A phenylalanine on a helix of the target, endoribonuclease YbeY from Planctomycetaceae, draws side chains from both the second and fifth helices of an 87-residue minibinder. All structures here are computational predictions, and every outcome is calculated from the modelled interface, not measured.

Target sequence: MIDIEITDHQSIASIDPKPIQTLLKHVFETEGFPEAEISIALVDNQQIHKVNRDFLNHDYPTDVISFVLNGSEDSVSHNHDHADPDFPEPLIGEVIVSVETAAGMAAENNWCIASEVLLYCLHGSLHLCGYDDLVASERNRMRERERFYLLPLGLDPQVDPSD

Starting binder, the first parent: QKKLSNLSIIFKIGRKLHKGEFLVFLIQLIDSYDPEKKTFSEELINEVKKVAKKLGIEFKSDEEINEALREVIEGGYKEELRKRIKQ

Folding the sequences together gives this model.
Amino acid sequence: MIDIEITDHQSIASIDPKPIQTLLKHVFETEGFPEAEISIALVDNQQIHKVNRDFLNHDYPTDVISFVLNGSEDSVSHNHDHADPDFPEPLIGEVIVSVETAAGMAAENNWCIASEVLLYCLHGSLHLCGYDDLVASERNRMRERERFYLLPLGLDPQVDPSD
Amino acid sequence: QKKLSNLSIIFKIGRKLHKGEFLVFLIQLIDSYDPEKKTFSEELINEVKKVAKKLGIEFKSDEEINEALREVIEGGYKEELRKRIKQ
């Protein structure tokens, strides 16, 4: 069972949760997480700034934060890419998305806000699946996977090869 | 039964307090914490105690609850929480 709960804590834009739920259920199924409890929080910059500042020592807003909330250290160290399909571990996590940051980036990129929010939800969910983007090879893999999920929806996230 | 770590106990309590929303729990910790007294509001302590009881988790005292929450906001649980955060 994949349970995705979307909670809206902002008033920057009207965001339809259904496309997000549909995409992310497909993502978690495809990435090998048949059991997941995922919370998506849509927030403004003030709300995400508090978390970034007080828990990450970053005194600025950001676009997305993902929390891996599985219950033990053993679960956190488990490599999801090599998960045993006979004994799947449930994924528990939260993705916090700034709709305010998304609105700014959508204007710069000539995208609608809903598409940018969907990208942030996807990015954060791929982090919960174990993708990373700290080094160039990981970042390329992440962006290729984002395109994999978004191109069938008619969305082509901008990829800057100069990274 | 697998023994739960102290941090995973706090995850369960925080999520249960706010219908699965860990963000709301973190904001509540930030807003409730008095850094000079190193304590949380009596209201939050009581809410945690109620939820812990529903989850079958026993704290020996209000101070034990206060110590556990303090570990999230400025102690060793904060550093472990950071390892679980991705951007």

The first candidate carries I85L, in the binder's C-terminal loop, and predicted binding is greatly improved. Ile85 rests on the target's Leu56 and Phe67; leucine keeps both and also reaches Phe55 and Ile65. Branching farther from the backbone probably suits this hydrophobic patch, even though some polar contacts elsewhere are lost. This becomes the parent.

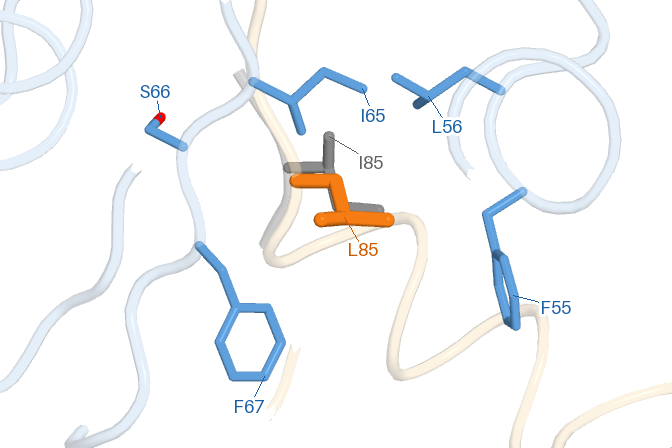
I85L beside target Phe55, Leu56, Ile65 and Phe67, with the old side chain gray, the new one orange and target residues blue. Throughout, dashed lines are the polar contacts of just the one model drawn; a bond that most other predictions lack is treated as absent in the text.

With R15W, in the first helix, the modelled interaction gets much weaker. The parent's Arg15 lies against target Leu69 and forms a salt bridge with Glu94. Tryptophan keeps Leu69 and adds Ile92 and Gly93, but the extra packing apparently cannot replace the charge pair.

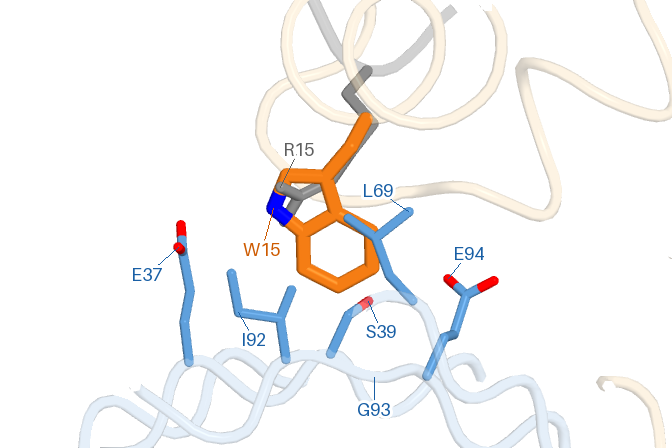
R15W with target Glu37, Leu69, Ile92 and Glu94.

E21N, in the loop before the second helix, improves predicted binding. Glu21 hydrogen-bonds to the target's Thr7 and His9, whereas asparagine bonds to Ser39 and sits against Glu94. Removing a negative charge near that acidic strand residue may help as much as the new bond does. The mutation is kept.

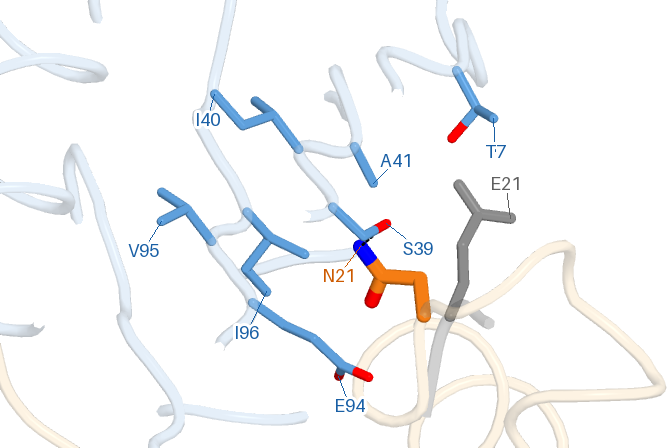
E21N with target Thr7, Ser39 and Glu94.

The next candidate combines K19L, N21S, I30V and L81Y, and predicted binding is sharply reduced. Binder residue 19 gives up target Thr7 for a backbone hydrogen bond to His9, and residue 21 bonds to Glu94 instead of Ser39. The shorter Val30 loses the target's Lys50 and Asp54, while Tyr81 retains Phe67 but leaves Phe55. No single mutation can be blamed, and all are dropped.

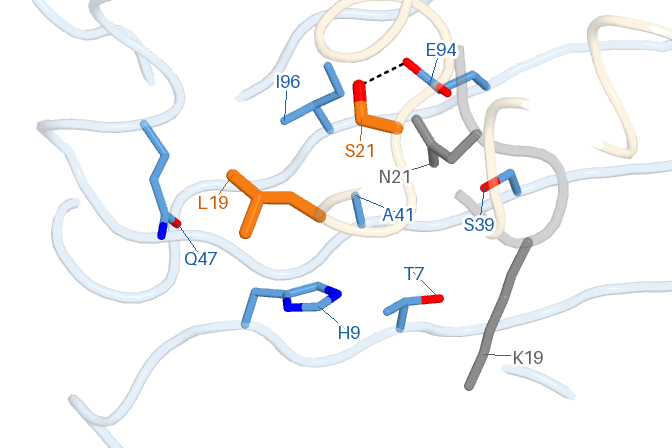
N21S and K19L with target Thr7, His9, Ser39 and Glu94.

R15A weakens the modelled interaction. In this parent, Arg15 touches target Leu69 and pairs with Glu73 and Glu94; alanine makes no lasting contact. Since both a large and a small neutral replacement do worse, the positive charge is probably what counts. Arginine stays.

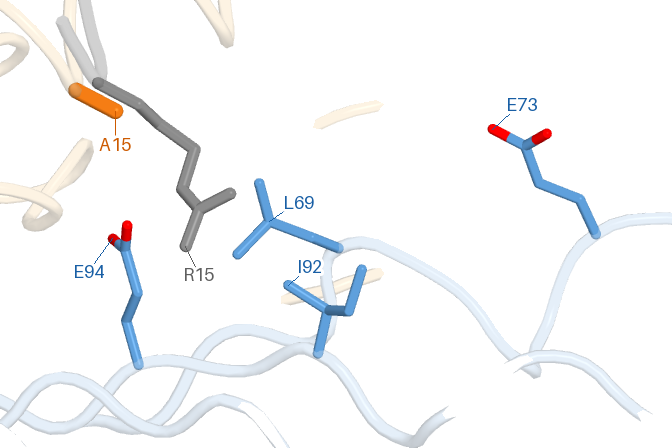
R15A with target Leu69, Glu73 and Glu94.

Predicted binding is essentially unchanged by L85V. Leucine here contacts the target's Phe55, Leu56 and Phe67, while valine contacts Leu56 and Ile65. New packing elsewhere, including binder Phe11 on target Leu69, may compensate, but the contacts do not explain why valine matches leucine when the similarly branched isoleucine does not. The parent keeps Leu85.

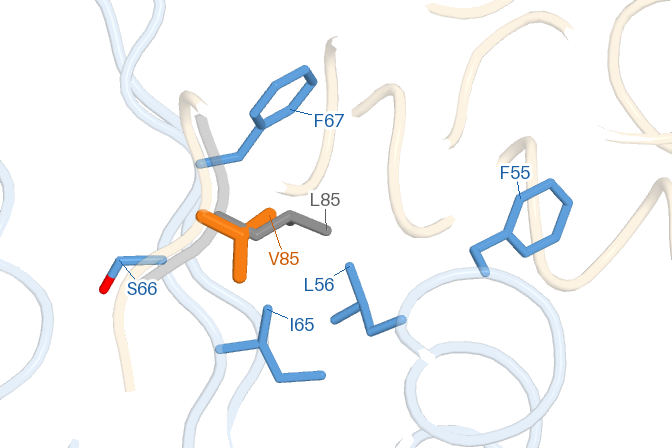
L85V with target Phe55, Leu56, Ile65 and Phe67.

Together, K3V, G20A, F22R and R82L greatly reduce predicted binding. In the parent, Lys3 has no stable target contact, Gly20 bonds through its backbone to target Ser39, and Phe22 and Arg82 lie on target Phe67 and Phe55, respectively. The candidate cannot be placed reliably on the target, so its contacts are unknown. Losing the aromatic packing of Phe22 is one plausible cause, though it is not tested alone.

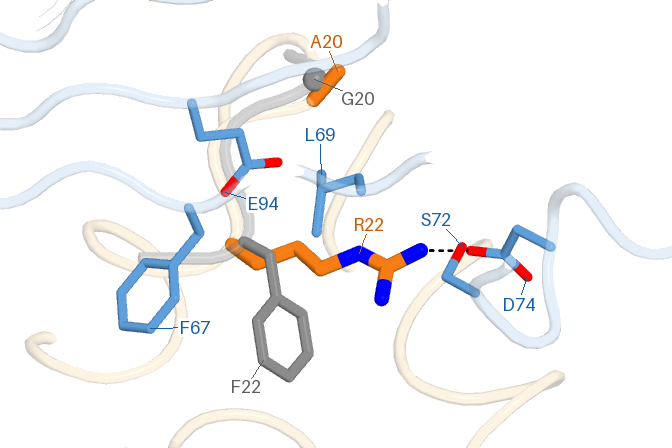
F22R and G20A with target Phe67, Leu69 and Glu94.

L85K makes the modelled interaction far weaker. The parent's leucine sits among target Phe55, Leu56 and Phe67, and with lysine no dependable binding arrangement emerges. The likely reason is the cost of burying a charge in a patch that accommodates leucine or valine.

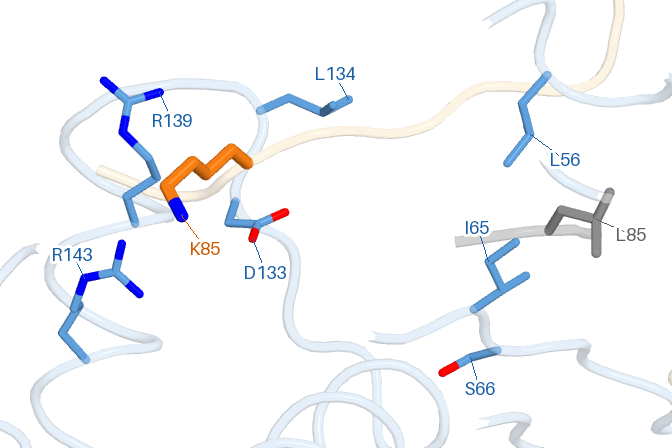
L85K laid onto the parent's pose, with target Leu56, Ile65, Ser66 and Asp133.

For V24N, in the second helix, predicted binding drops steeply. Val24 leans on target His9. Asparagine keeps that contact and adds a hydrogen bond to it, while binder Asn21 loses its packing against target Glu94. Stripping water from an amide may cost more than the bond returns, although the contacts hardly account for so large a loss.

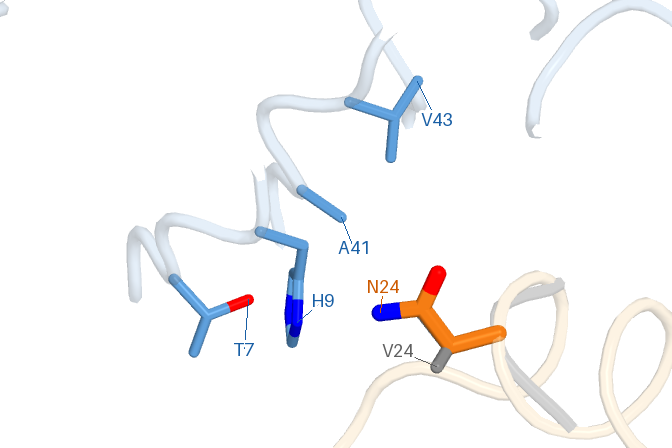
V24N with target Thr7, His9, Ala41 and Val43.

A candidate with S8G, K12A, D31S and L81I shows improved predicted binding. Binder position 8 has no regular target contact before or after, and Ala12 loses only a glancing touch on target Glu73. Ser31 replaces a salt bridge to target Lys50 with a hydrogen bond. Ile81 holds target Phe55 but releases Phe67, and binder Ile30 gains target Val51. The benefit cannot be assigned to any one mutation, and all four pass into the new parent.

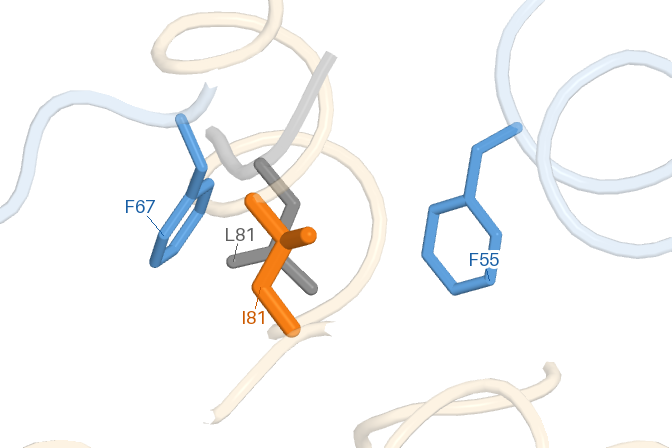
L81I with target Phe55 and Phe67.

I73M, in the fourth helix, leaves the modelled interaction about as strong as before. Isoleucine makes no consistent contact, and methionine only grazes the target's Asp54 and Phe55, presumably too lightly to matter. It is not retained.

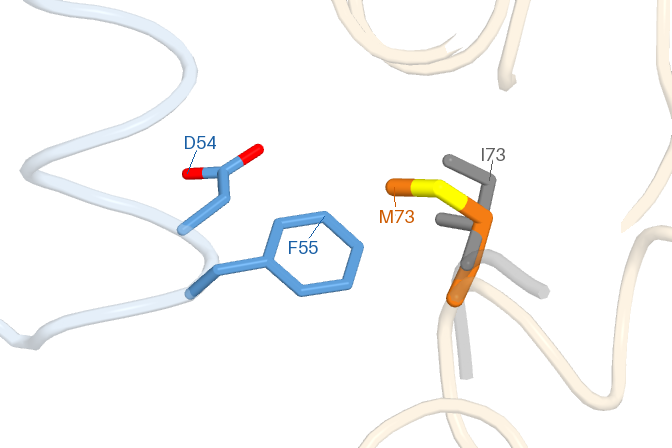
I73M with target Asp54 and Phe55.

After K16E, in the first helix, predicted binding is effectively the same. Neither side chain engages the target, which probably explains why reversing the charge is tolerated right beside the binder's Arg15. The parent stands.

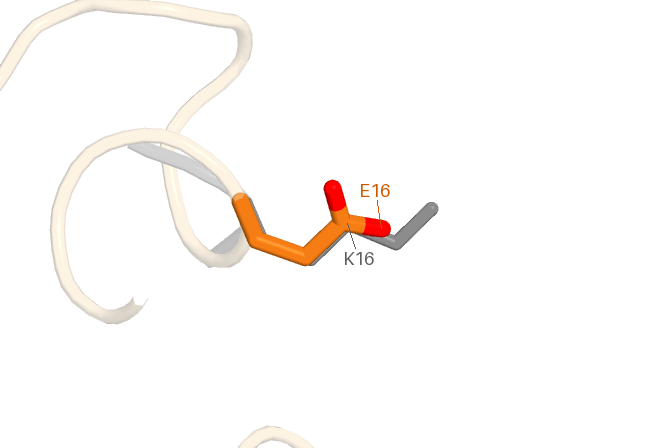
K16E, with no target residue near enough to be drawn.

Combining R15T, K19E, E80D and K83L reduces predicted binding. Arg15 has salt bridges to target Glu37 and Glu94, whereas threonine merely brushes Leu69 and Glu94. Binder Lys19 rests on target Thr7, and glutamate in its place brings a like charge near target Glu5. Binder positions 80 and 83 stay off the interface. The charge changes facing the acidic strands are the likelier causes, though their shares cannot be separated.

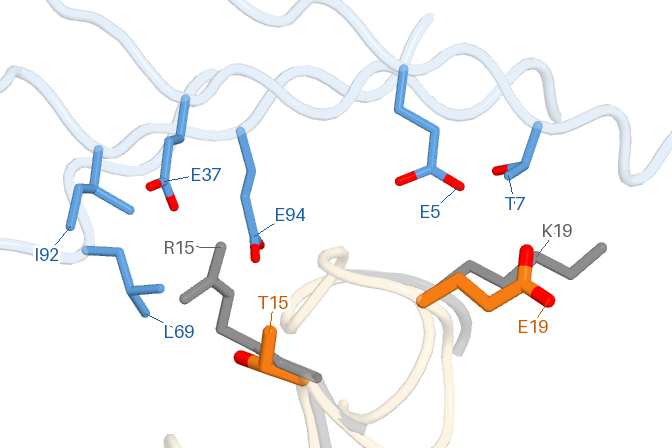
R15T and K19E with target Glu5, Thr7, Glu37 and Glu94.

The modelled interaction gets weaker with V24H. Like valine, histidine contacts target His9, and it adds a hydrogen bond to Gln47, but binder Ile30 slips off target Val51. As with asparagine, a new polar bond brings no benefit, suggesting that a compact nonpolar side chain fits this position better.

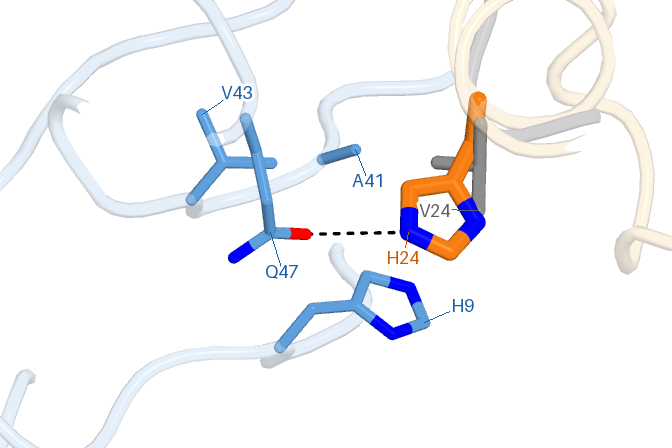
V24H with target His9, Val43 and Gln47.

N6L, in the first helix, makes no appreciable difference to predicted binding. Neither asparagine nor leucine has a persistent target contact, so the added hydrophobic surface seems to have nothing to act on. It is not carried forward.

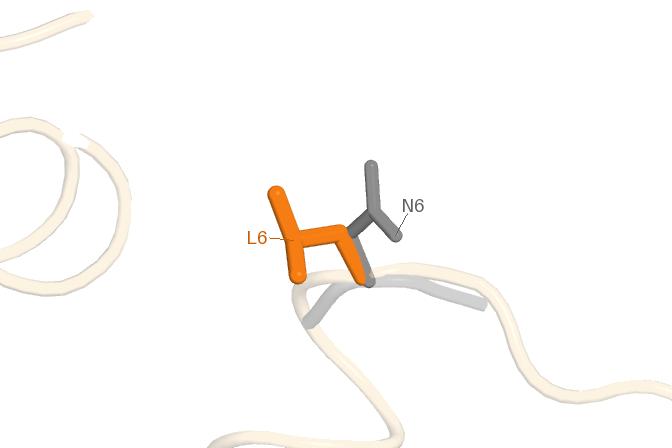
N6L, with no target residue within drawing distance.

The best design carries S8G, K12A, E21N, D31S, L81I and I85L. Its interface is modelled with confidence, and its predicted binding is greatly improved over the start.

Final binder: QKKLSNLGIIFAIGRKLHKGNFLVFLIQLISSYDPEKKTFSEELINEVKKVAKKLGIEFKSDEEINEALREVIEGGYKEEIRKRLKQ

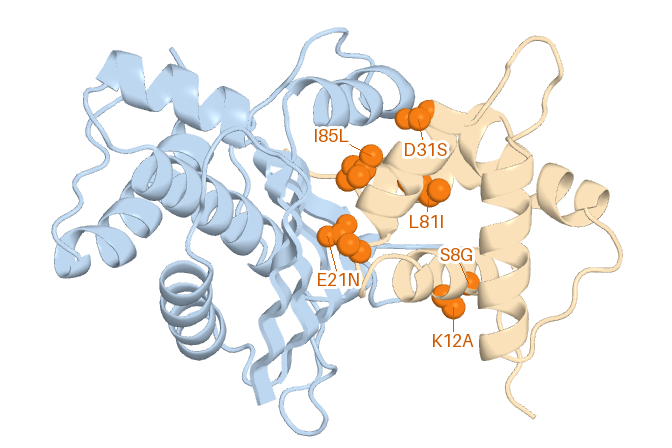
The final complex, with the target pale blue, the binder pale orange and side chains that differ from the start as orange spheres.

The predictions favor a binder that covers the target's Phe55, Leu56, Ile65 and Phe67 with nonpolar side chains, here Phe22, Leu23, Leu26, Ile81 and Leu85. At binder position 85, leucine or valine serves, while isoleucine and lysine fare much worse. On either side of it, binder Arg84 and Lys86 form backbone hydrogen bonds with the target strand at Val68 and Ser66.

Facing the target's acidic Glu37 and Glu94, the models prefer arginine at binder position 15 and neutral asparagine over glutamate at 21. Against target His9, they prefer valine at binder position 24. The substitutions tried at binder positions 6, 16 and 73 matter little. The changes to avoid are removing the charge at 15, putting a charge into the hydrophobic patch, making 24 polar for the sake of a hydrogen bond and, less certainly, placing an acidic side chain near target Glu5.